User: How does the starting design sit on its target, a bacterial peptidyl-prolyl cis-trans isomerase?

Target: MSVATKGSTVKVHYTGKLKDGTVFDSSENREPLQFTVGDGNMIKGFDTAVSGMEVGQDKSITIPCAEAYGDKRDDMMIDVPVEQVPADIKPEVGMDLSIQNQQGQPVPVKVVHVDEQKITLDANHPLAGEDLVFDIKLVEVG

Starting binder: GSEEVEKAFEEFLRRLFGNEEEFEKLMEKLKRMPKYYEEMLEIYVETSQEMFEKRDELNPDQFFIVFVYYFMKRYKKKFGVSFALMMYFPLYYQ

This is the structural model for those sequences.
């Protein structure tokens, strides 16, 4: 019987998405993810969902925002004059960029507004404020 | 290709995160998906080749920002998902 139990090494395919269907991570066009059930490397909800699955089984889980990355903060918006944007970059709303903080360290940001004078960047964690949906398929139990 | 290219790529990822803990989480994911690591390395190499001509046109800070911009575009084109979202891989604890 090919059932995932605690201590089983498994291979799973997964797709992580937001409630609106936006995919933030997927193994669909890659090799399946390999891990050992119960080894503490996966978030609990994902690990629990895989435990007891049979090979070939599909399952969907939702991780509430409070158990994921929490709420967005409104005060993490940064305005950057268009003159300071390198000419190669053509900013669009929804685009991911990297900027430097006062210490010269890269900070990932997302463009949320563009006009002729400035772009507005959101420095929140990219998954802040989101419930996370994972579709899981157990491919192999070794 | 080699150890030197891999070291440069991993240093690029480390710098991109700016946080050792988040970098280590990504590396743990990549250890479990070695084909994915190789595909990301290819994107890094392709981006480096594209950016080669621009190193004299951009100051070092601008160069890195523009490099990241092209890397993220190539990543999204290849995998269909945003790299920035993937940097914070929620499947791994902390």
């Amino acid at each position: 019987m090919s059932v995932a139990t605690k201590g089983s090494t498994v291979k799973v395919h997964y797709t992580g998405k937001l409630k609106d269907g936006t995919v933030f991570d997927s193994s669909e066009n890659r090799e399946p993810l390999q891990f050992t059930v119960g080894d503490g490397n996966m978030i609990k909800g994902f690990d629990t969902a895989v435990s007891g699955m049979e090979v070939g089984q599909d399952k969907s889980i939702t991780i509430p925002c409070a158990e994921a990355y929490g709420d967005k903060r409104d005060d993490m918006m940064i305005d950057v004059p268009v003159e300071q944007v390198p000419a190669d970059i053509k900013p669009e709303v929804g685009m991911d960029l990297s900027i430097q903080n006062q210490q010269g360290q890269p900070v990932p940001v997302k463009v949320v507004h563009v006009d002729e004078q400035k772009i507005t960047l959101d420095a929140n964690h990219p998954l802040a404020g989101e419930d996370l949906v994972f579709d899981i398929k157990l491919v192999e139990v070794g | 290709g080699s150890e030197e290219v891999e070291k440069a790529f991993e240093e690029f990822l480390r710098r991109l995160f700016g946080n050792e803990e988040e970098f280590e989480k990504l590396m743990e994911k990549l250890k479990r998906m070695p084909k994915y690591y190789e595909e990301m390395l290819e994107i890094y190499v392709e981006t480096s080749q594209e950016m080669f001509e621009k190193r004299d046109e951009l100051n070092p800070d601008q160069f890195f920002i523009v490099f990241v911009y092209y890397f993220m575009k190539r990543y999204k084109k290849k995998f269909g998902v945003s790299f920035a979202l993937m940097m914070y891989f929620p499947l791994y604890y902390q």

Expert: The binder's tail, around Phe89, Pro90 and Leu91, lies in an aromatic pocket lined by target Tyr14, Phe24 and Phe46. Its fourth helix rests against the target's stretch from Pro86 to Gln100, while binder residues 29 to 36 lie near target Arg30 and Glu31. All structures and outcomes here are computed, with no lab measurement behind them.

User: What does V81Y/M86S/Y92D do?

Expert: Predicted binding improves, making this the working design. Tyr81 keeps valine's contacts with target Val23 and Phe24, reaches Asp25 and hydrogen-bonds to Arg30. Ser86 gives up methionine's contact with target Asp25, and Asp92 forms a backbone hydrogen bond with target Asn41.

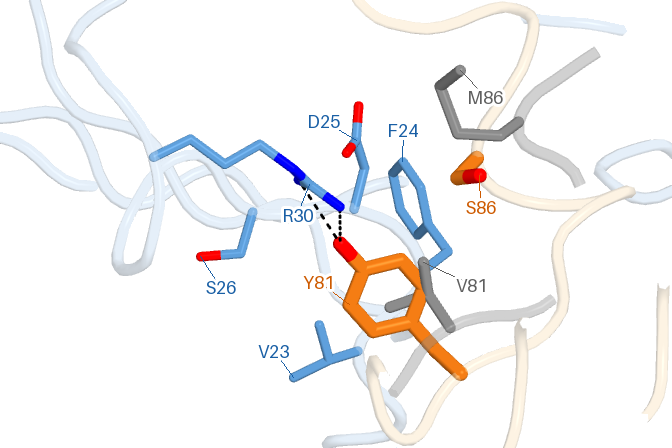
V81Y and M86S near target Phe24, Asp25 and Arg30, with old side chains gray, new ones orange and the target blue. Each close-up shows one of several predicted models, with close polar atoms joined by dashes; the text counts only contacts that most of the models share.

User: And K29Y on that design?

Expert: Predicted binding is unchanged, so Lys29 stays. A salt bridge to target Asp25 gives way to a hydrogen bond with Tyr14, perhaps an even trade.

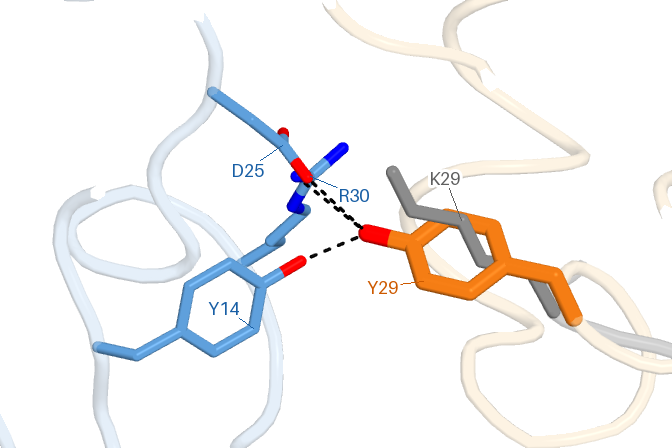
K29Y beside target Tyr14, Asp25 and Arg30.

User: What about L58F/Y88Q/Q94Y?

Expert: Predicted binding drops sharply. Gln88 contacts target His125 and Pro126 where the old ring met target Tyr69. Phe58 and Tyr94 find new contacts, but binder Lys54 loses its salt bridge to target Asp88. No single mutation can be blamed.

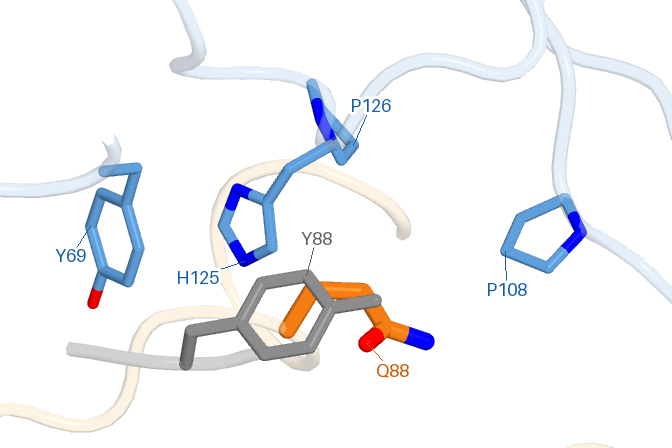
Y88Q among target Tyr69, His125 and Pro126.

User: Y81I by itself?

Expert: It reduces predicted binding. Isoleucine still touches target Phe24 and Asp25 but loses Val23 and the hydrogen bond to Arg30. This partly polar edge may favor a longer side chain with a polar tip.

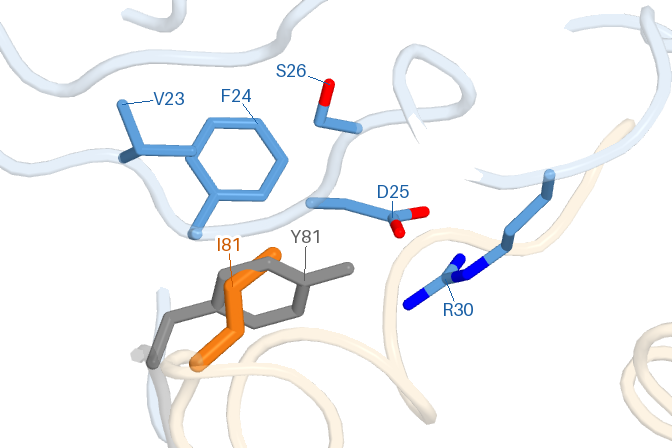
Y81I beside target Val23, Phe24 and Arg30.

User: How does R15H/R32E/I65K fare?

Expert: Predicted binding is greatly reduced, and the binder finds no reliable placement. Previously, Arg15 touched target Pro106 and Arg32 hydrogen-bonded to the backbone of target Gln34. Ile65 hardly met the target, so lysine there might instead disturb the binder's fold.

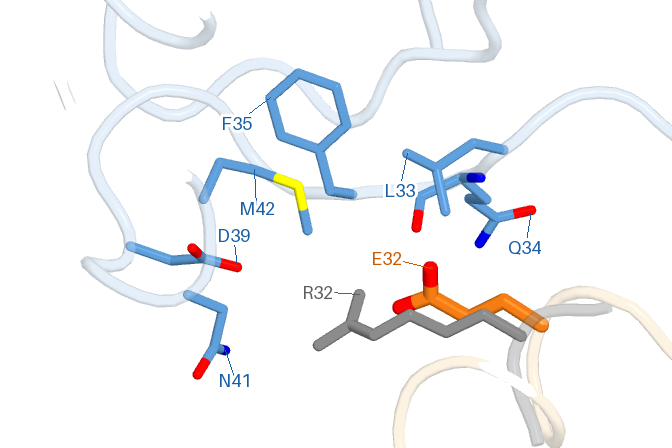
R32E overlaid on the earlier pose, near target Leu33 and Gln34.

User: And R32F/K54F/M72L?

Expert: This weakens predicted binding. Phe32 cannot make arginine's hydrogen bond to target Gln34, nor Phe54 lysine's salt bridge to target Asp88, and those losses may matter. Leu72 keeps methionine's contact with target Asp96.

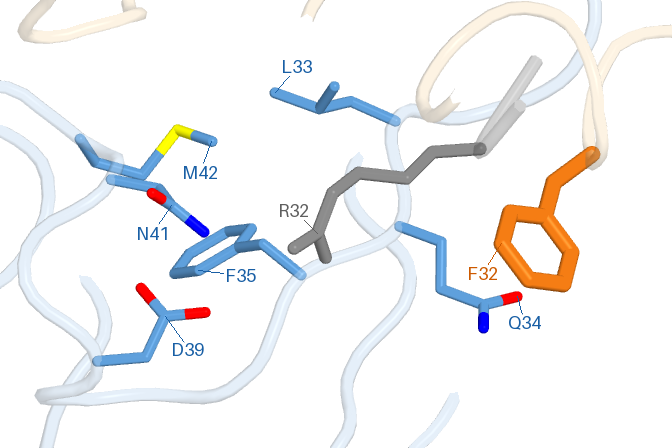
R32F beside target Leu33 and Gln34.

User: What happens with R15E/Y36F/A84L?

Expert: Predicted binding improves, and all three carry forward. Ala84 had no lasting contact, whereas Leu84 reaches target Asp96, Pro108 and Pro126. Covering those nonpolar proline rings is a plausible reason, though not tested alone. Glu15 and Phe36 keep their predecessors' partners.

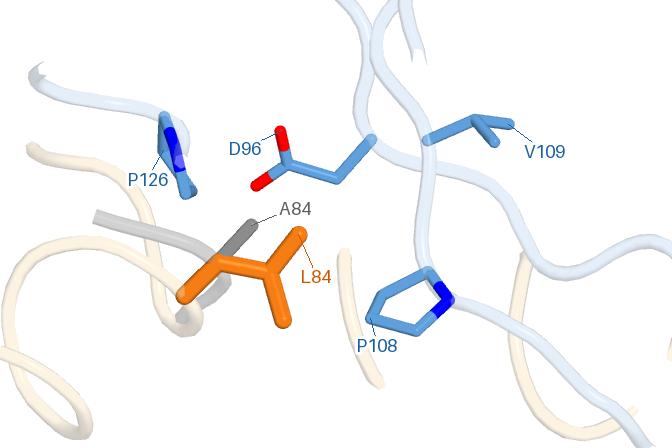
A84L near target Asp96, Pro108 and Pro126.

User: Y70E/L84K/P90K?

Expert: The loss in predicted binding is large, with no dependable pose. Tyr70 had hydrogen-bonded to target Asp88, which glutamate could repel. Leu84 and Pro90 had occupied largely nonpolar sites, probably poor homes for lysine's charge.

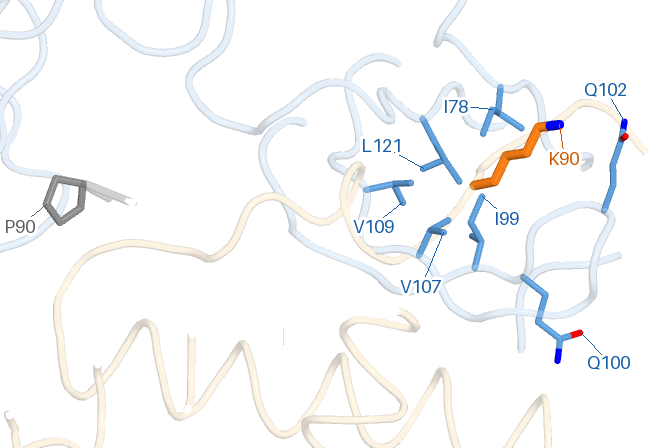
P90K overlaid on the earlier pose, with target Ile99, Gln100 and Val107 drawn.

User: What about E21K/R32N/D61N?

Expert: Predicted binding is improved, giving a new working design. The mutated residues' contacts don't explain it: Lys21 stays off the target, while Asn32 and Asn61 still meet target Gln34 and Gln100. Elsewhere, binder Ser86 gains a hydrogen bond to target Asp25, and Phe36 a backbone one to target Glu31.

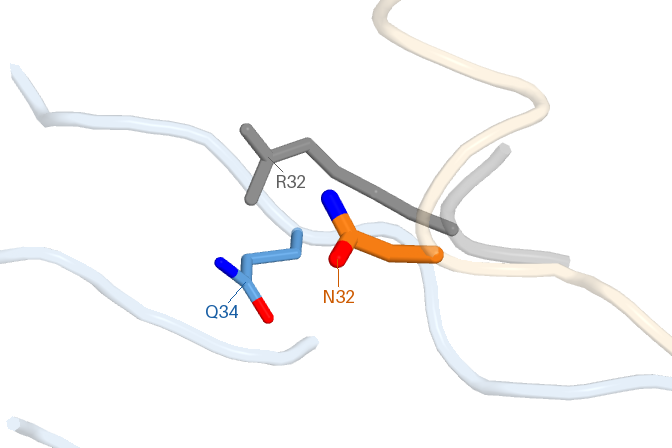
R32N beside target Gln34.

User: And N32D/M33F/F89N?

Expert: Predicted binding falls steeply. Phe89 had nestled among target Tyr14, Phe24, Phe46 and Phe134. Asn89 hydrogen-bonds to target Tyr14 and Asp25 but gives up that aromatic packing, the likeliest cost. Asp32 loosens from target Gln34, while Phe33 broadens its contacts.

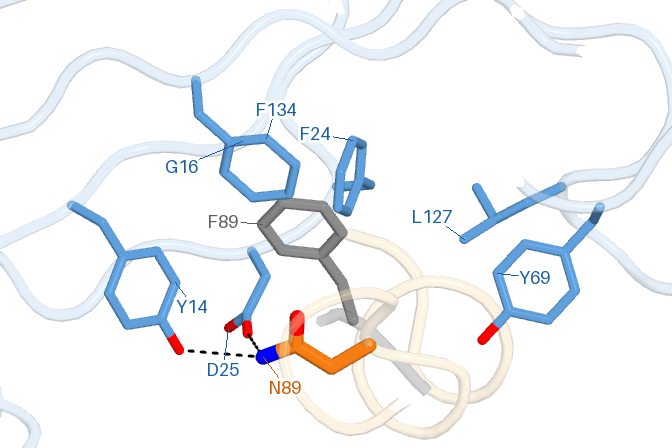
F89N among target Tyr14, Phe24, Asp25 and Phe134.

User: What does V68A do alone?

Expert: Predicted binding is reduced. Valine rested against target Ser98, which alanine only grazes, so the fourth helix seems to need some bulk here.

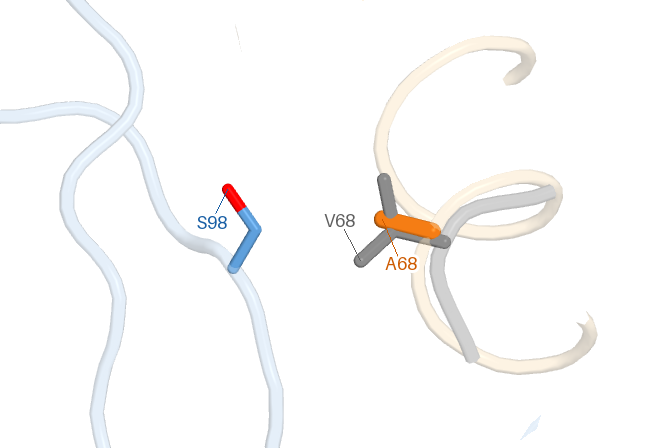
V68A opposite target Ser98.

User: N61D/L84F/P90R?

Expert: That design is predicted to bind much more weakly. Pro90 had fitted against target Leu33, Met42 and Phe46, with a backbone hydrogen bond to Ile43. Arg90 abandons these, pairing with target Asp25 but approaching the like-charged Arg30. Asp61 and Phe84 keep their partners, which points toward position 90.

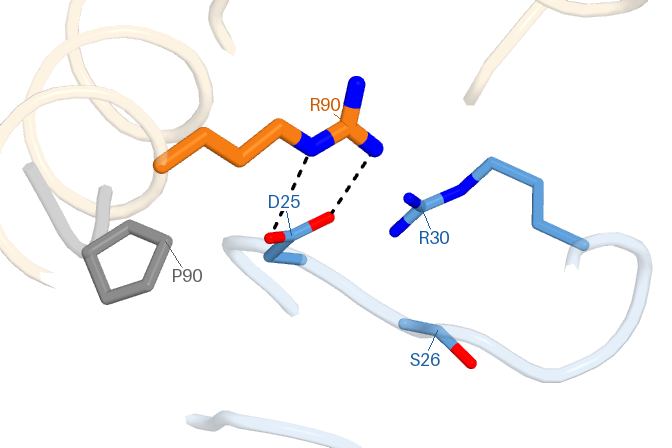
P90R near target Asp25 and Arg30, with the old binder overlaid on the new pose.

User: How about F36Y/Y81R/Y88F?

Expert: Predicted binding holds level, and the working design stays. The binder shifts, and Tyr36 loses touch with target Arg30 and Glu31. Arg81, also long and polar-tipped, replaces tyrosine's packing with a hydrogen bond to target Phe24's backbone. Phe88 keeps a ring against target His125 and Pro126.

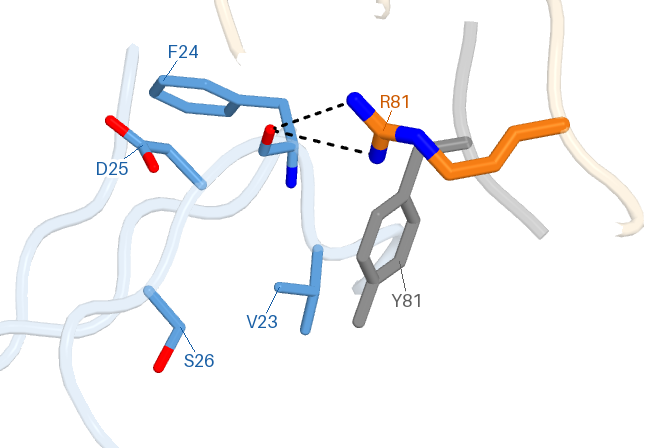
Y81R beside target Phe24 and Asp25.

User: And F79Q/Y81P/Y88R?

Expert: Here predicted binding is far lower. Pro81 loses tyrosine's hold on the target's Val23 to Ser26 strand, Arg88 only skims target His125 and Pro126, and Gln79 adds little. Losing both rings' contacts probably contributes.

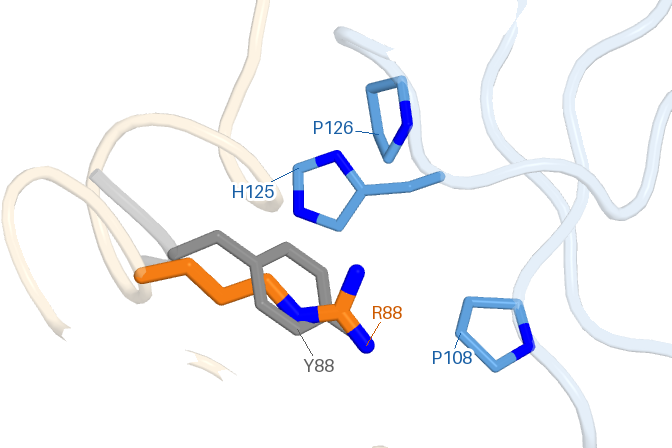
Y88R near target Pro108, His125 and Pro126.

User: K35A/E39D/L58M?

Expert: Predicted binding is about the same, so none is kept. Position 35 bonds to target Glu31 through its backbone, which alanine does too. Positions 39 and 58 have little or no target contact either way.

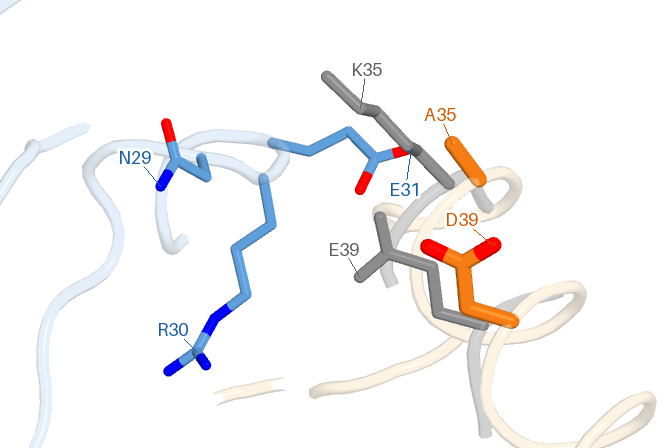
K35A and E39D with target Asn29, Arg30 and Glu31.

User: What about K29L/K35Y/P90L?

Expert: Predicted binding declines. Leu90 is nonpolar, yet loses proline's pocket contacts and backbone bond to target Ile43, suggesting that shape matters too. Leu29 loosens from target Leu33, while Tyr35 adds contact with target Arg30.

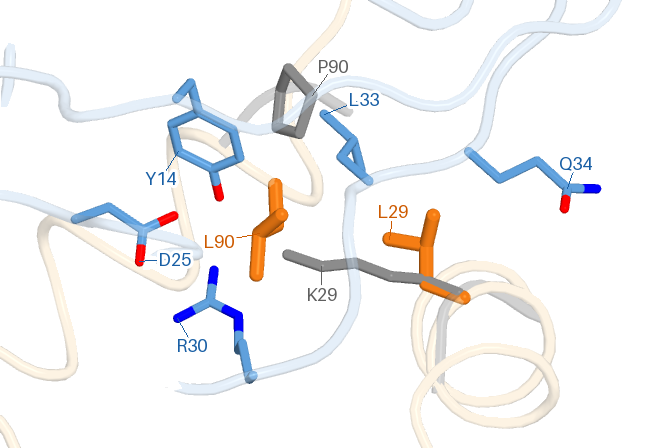
P90L and K29L near target Tyr14 and Leu33, with the old binder overlaid on the new pose.

User: K29D/L84W/D92E?

Expert: These reduce predicted binding. Trp84 keeps leucine's partners and adds a hydrogen bond to target Leu97's backbone. However, Asp29 loses target Leu33, and Glu92 loses the backbone bond to target Asn41, perhaps because its extra length unsettles the tail.

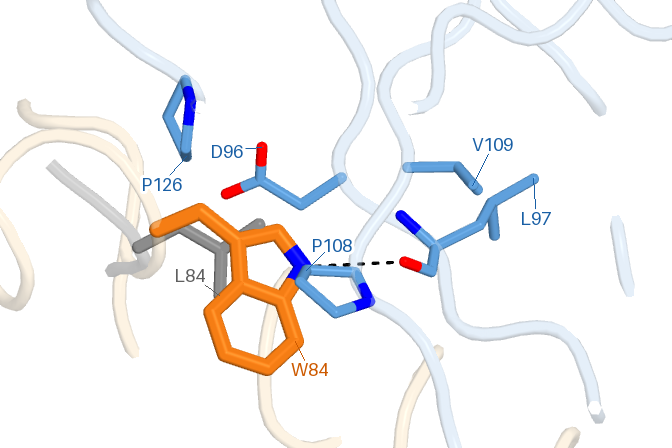
L84W near target Asp96, Leu97 and Pro108.

User: And L58Y/F79D/S86H?

Expert: Predicted binding is much reduced, and the binder moves. His86 trades serine's hydrogen bond to target Asp25 for contacts with target Tyr69 and His125. Tyr58 bonds to target Asp88, and Asp79 hardly engages. The new contacts apparently don't make up for those lost, including Asn61's bond to target Gln100.

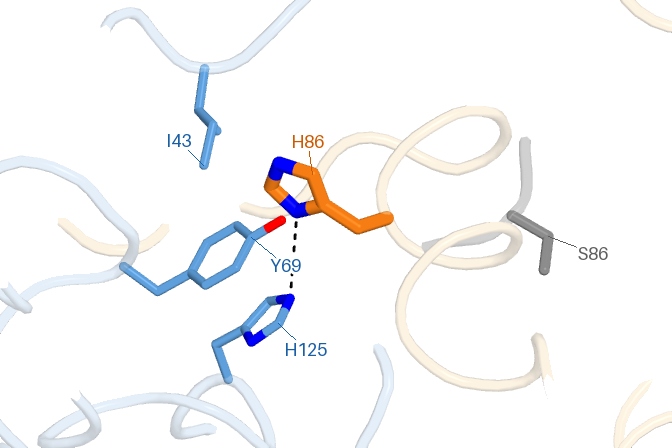
S86H near target Tyr69 and His125, with the old binder overlaid on the new pose.

User: What does L85S do?

Expert: It improves predicted binding and is kept. Serine retains target Phe24 but lets go of Pro126 and Leu127, so its own contacts don't explain the gain. A smaller residue may let the binder settle, as binder Val68 and Tyr69 now reach target Leu97.

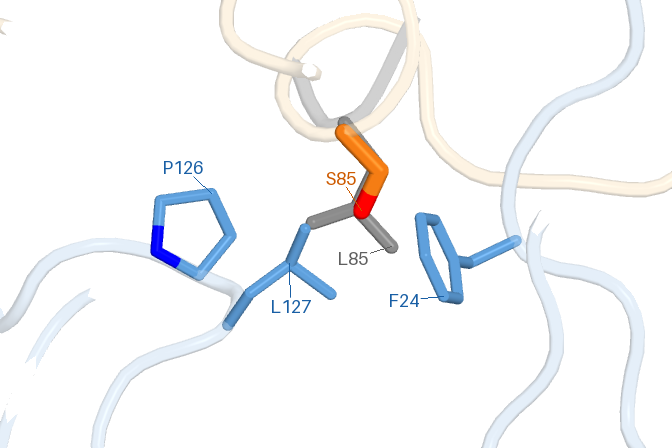
L85S beside target Phe24, Pro126 and Leu127.

User: Which design is best overall?

Expert: That last one, carrying R15E/E21K/R32N/Y36F/D61N/V81Y/A84L/L85S/M86S/Y92D. Its interface is confidently modelled, and its predicted binding is far better than the start's.

Final binder: GSEEVEKAFEEFLRELFGNEKEFEKLMEKLKNMPKFYEEMLEIYVETSQEMFEKRDELNPNQFFIVFVYYFMKRYKKKFGYSFLSSMYFPLDYQ

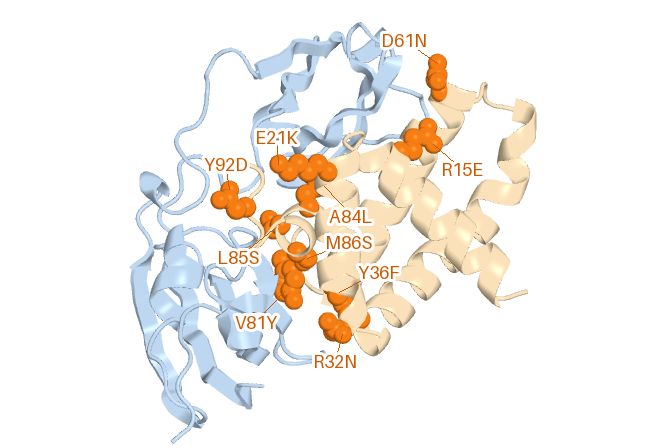
The final complex, with the target pale blue, the binder pale orange and mutated side chains as orange spheres.

User: So what does this target want from a binder?

Expert: The predictions favor Phe89 and Pro90 in the aromatic pocket, with Asp92's backbone bonded to target Asn41. Around that core, they favor a long, polar-tipped residue such as tyrosine at 81, leucine at 84 against the target's prolines, small serines at 85 and 86, and an aromatic ring at 88. Farther out, they favor valine's bulk at 68 and Lys54 paired with target Asp88.

They disfavor a polar residue at 89, replacing Pro90, isoleucine at 81 and alanine at 68. Only the preferences at 68, 81 and 85 rest on single mutations, while the others are inferred from combinations.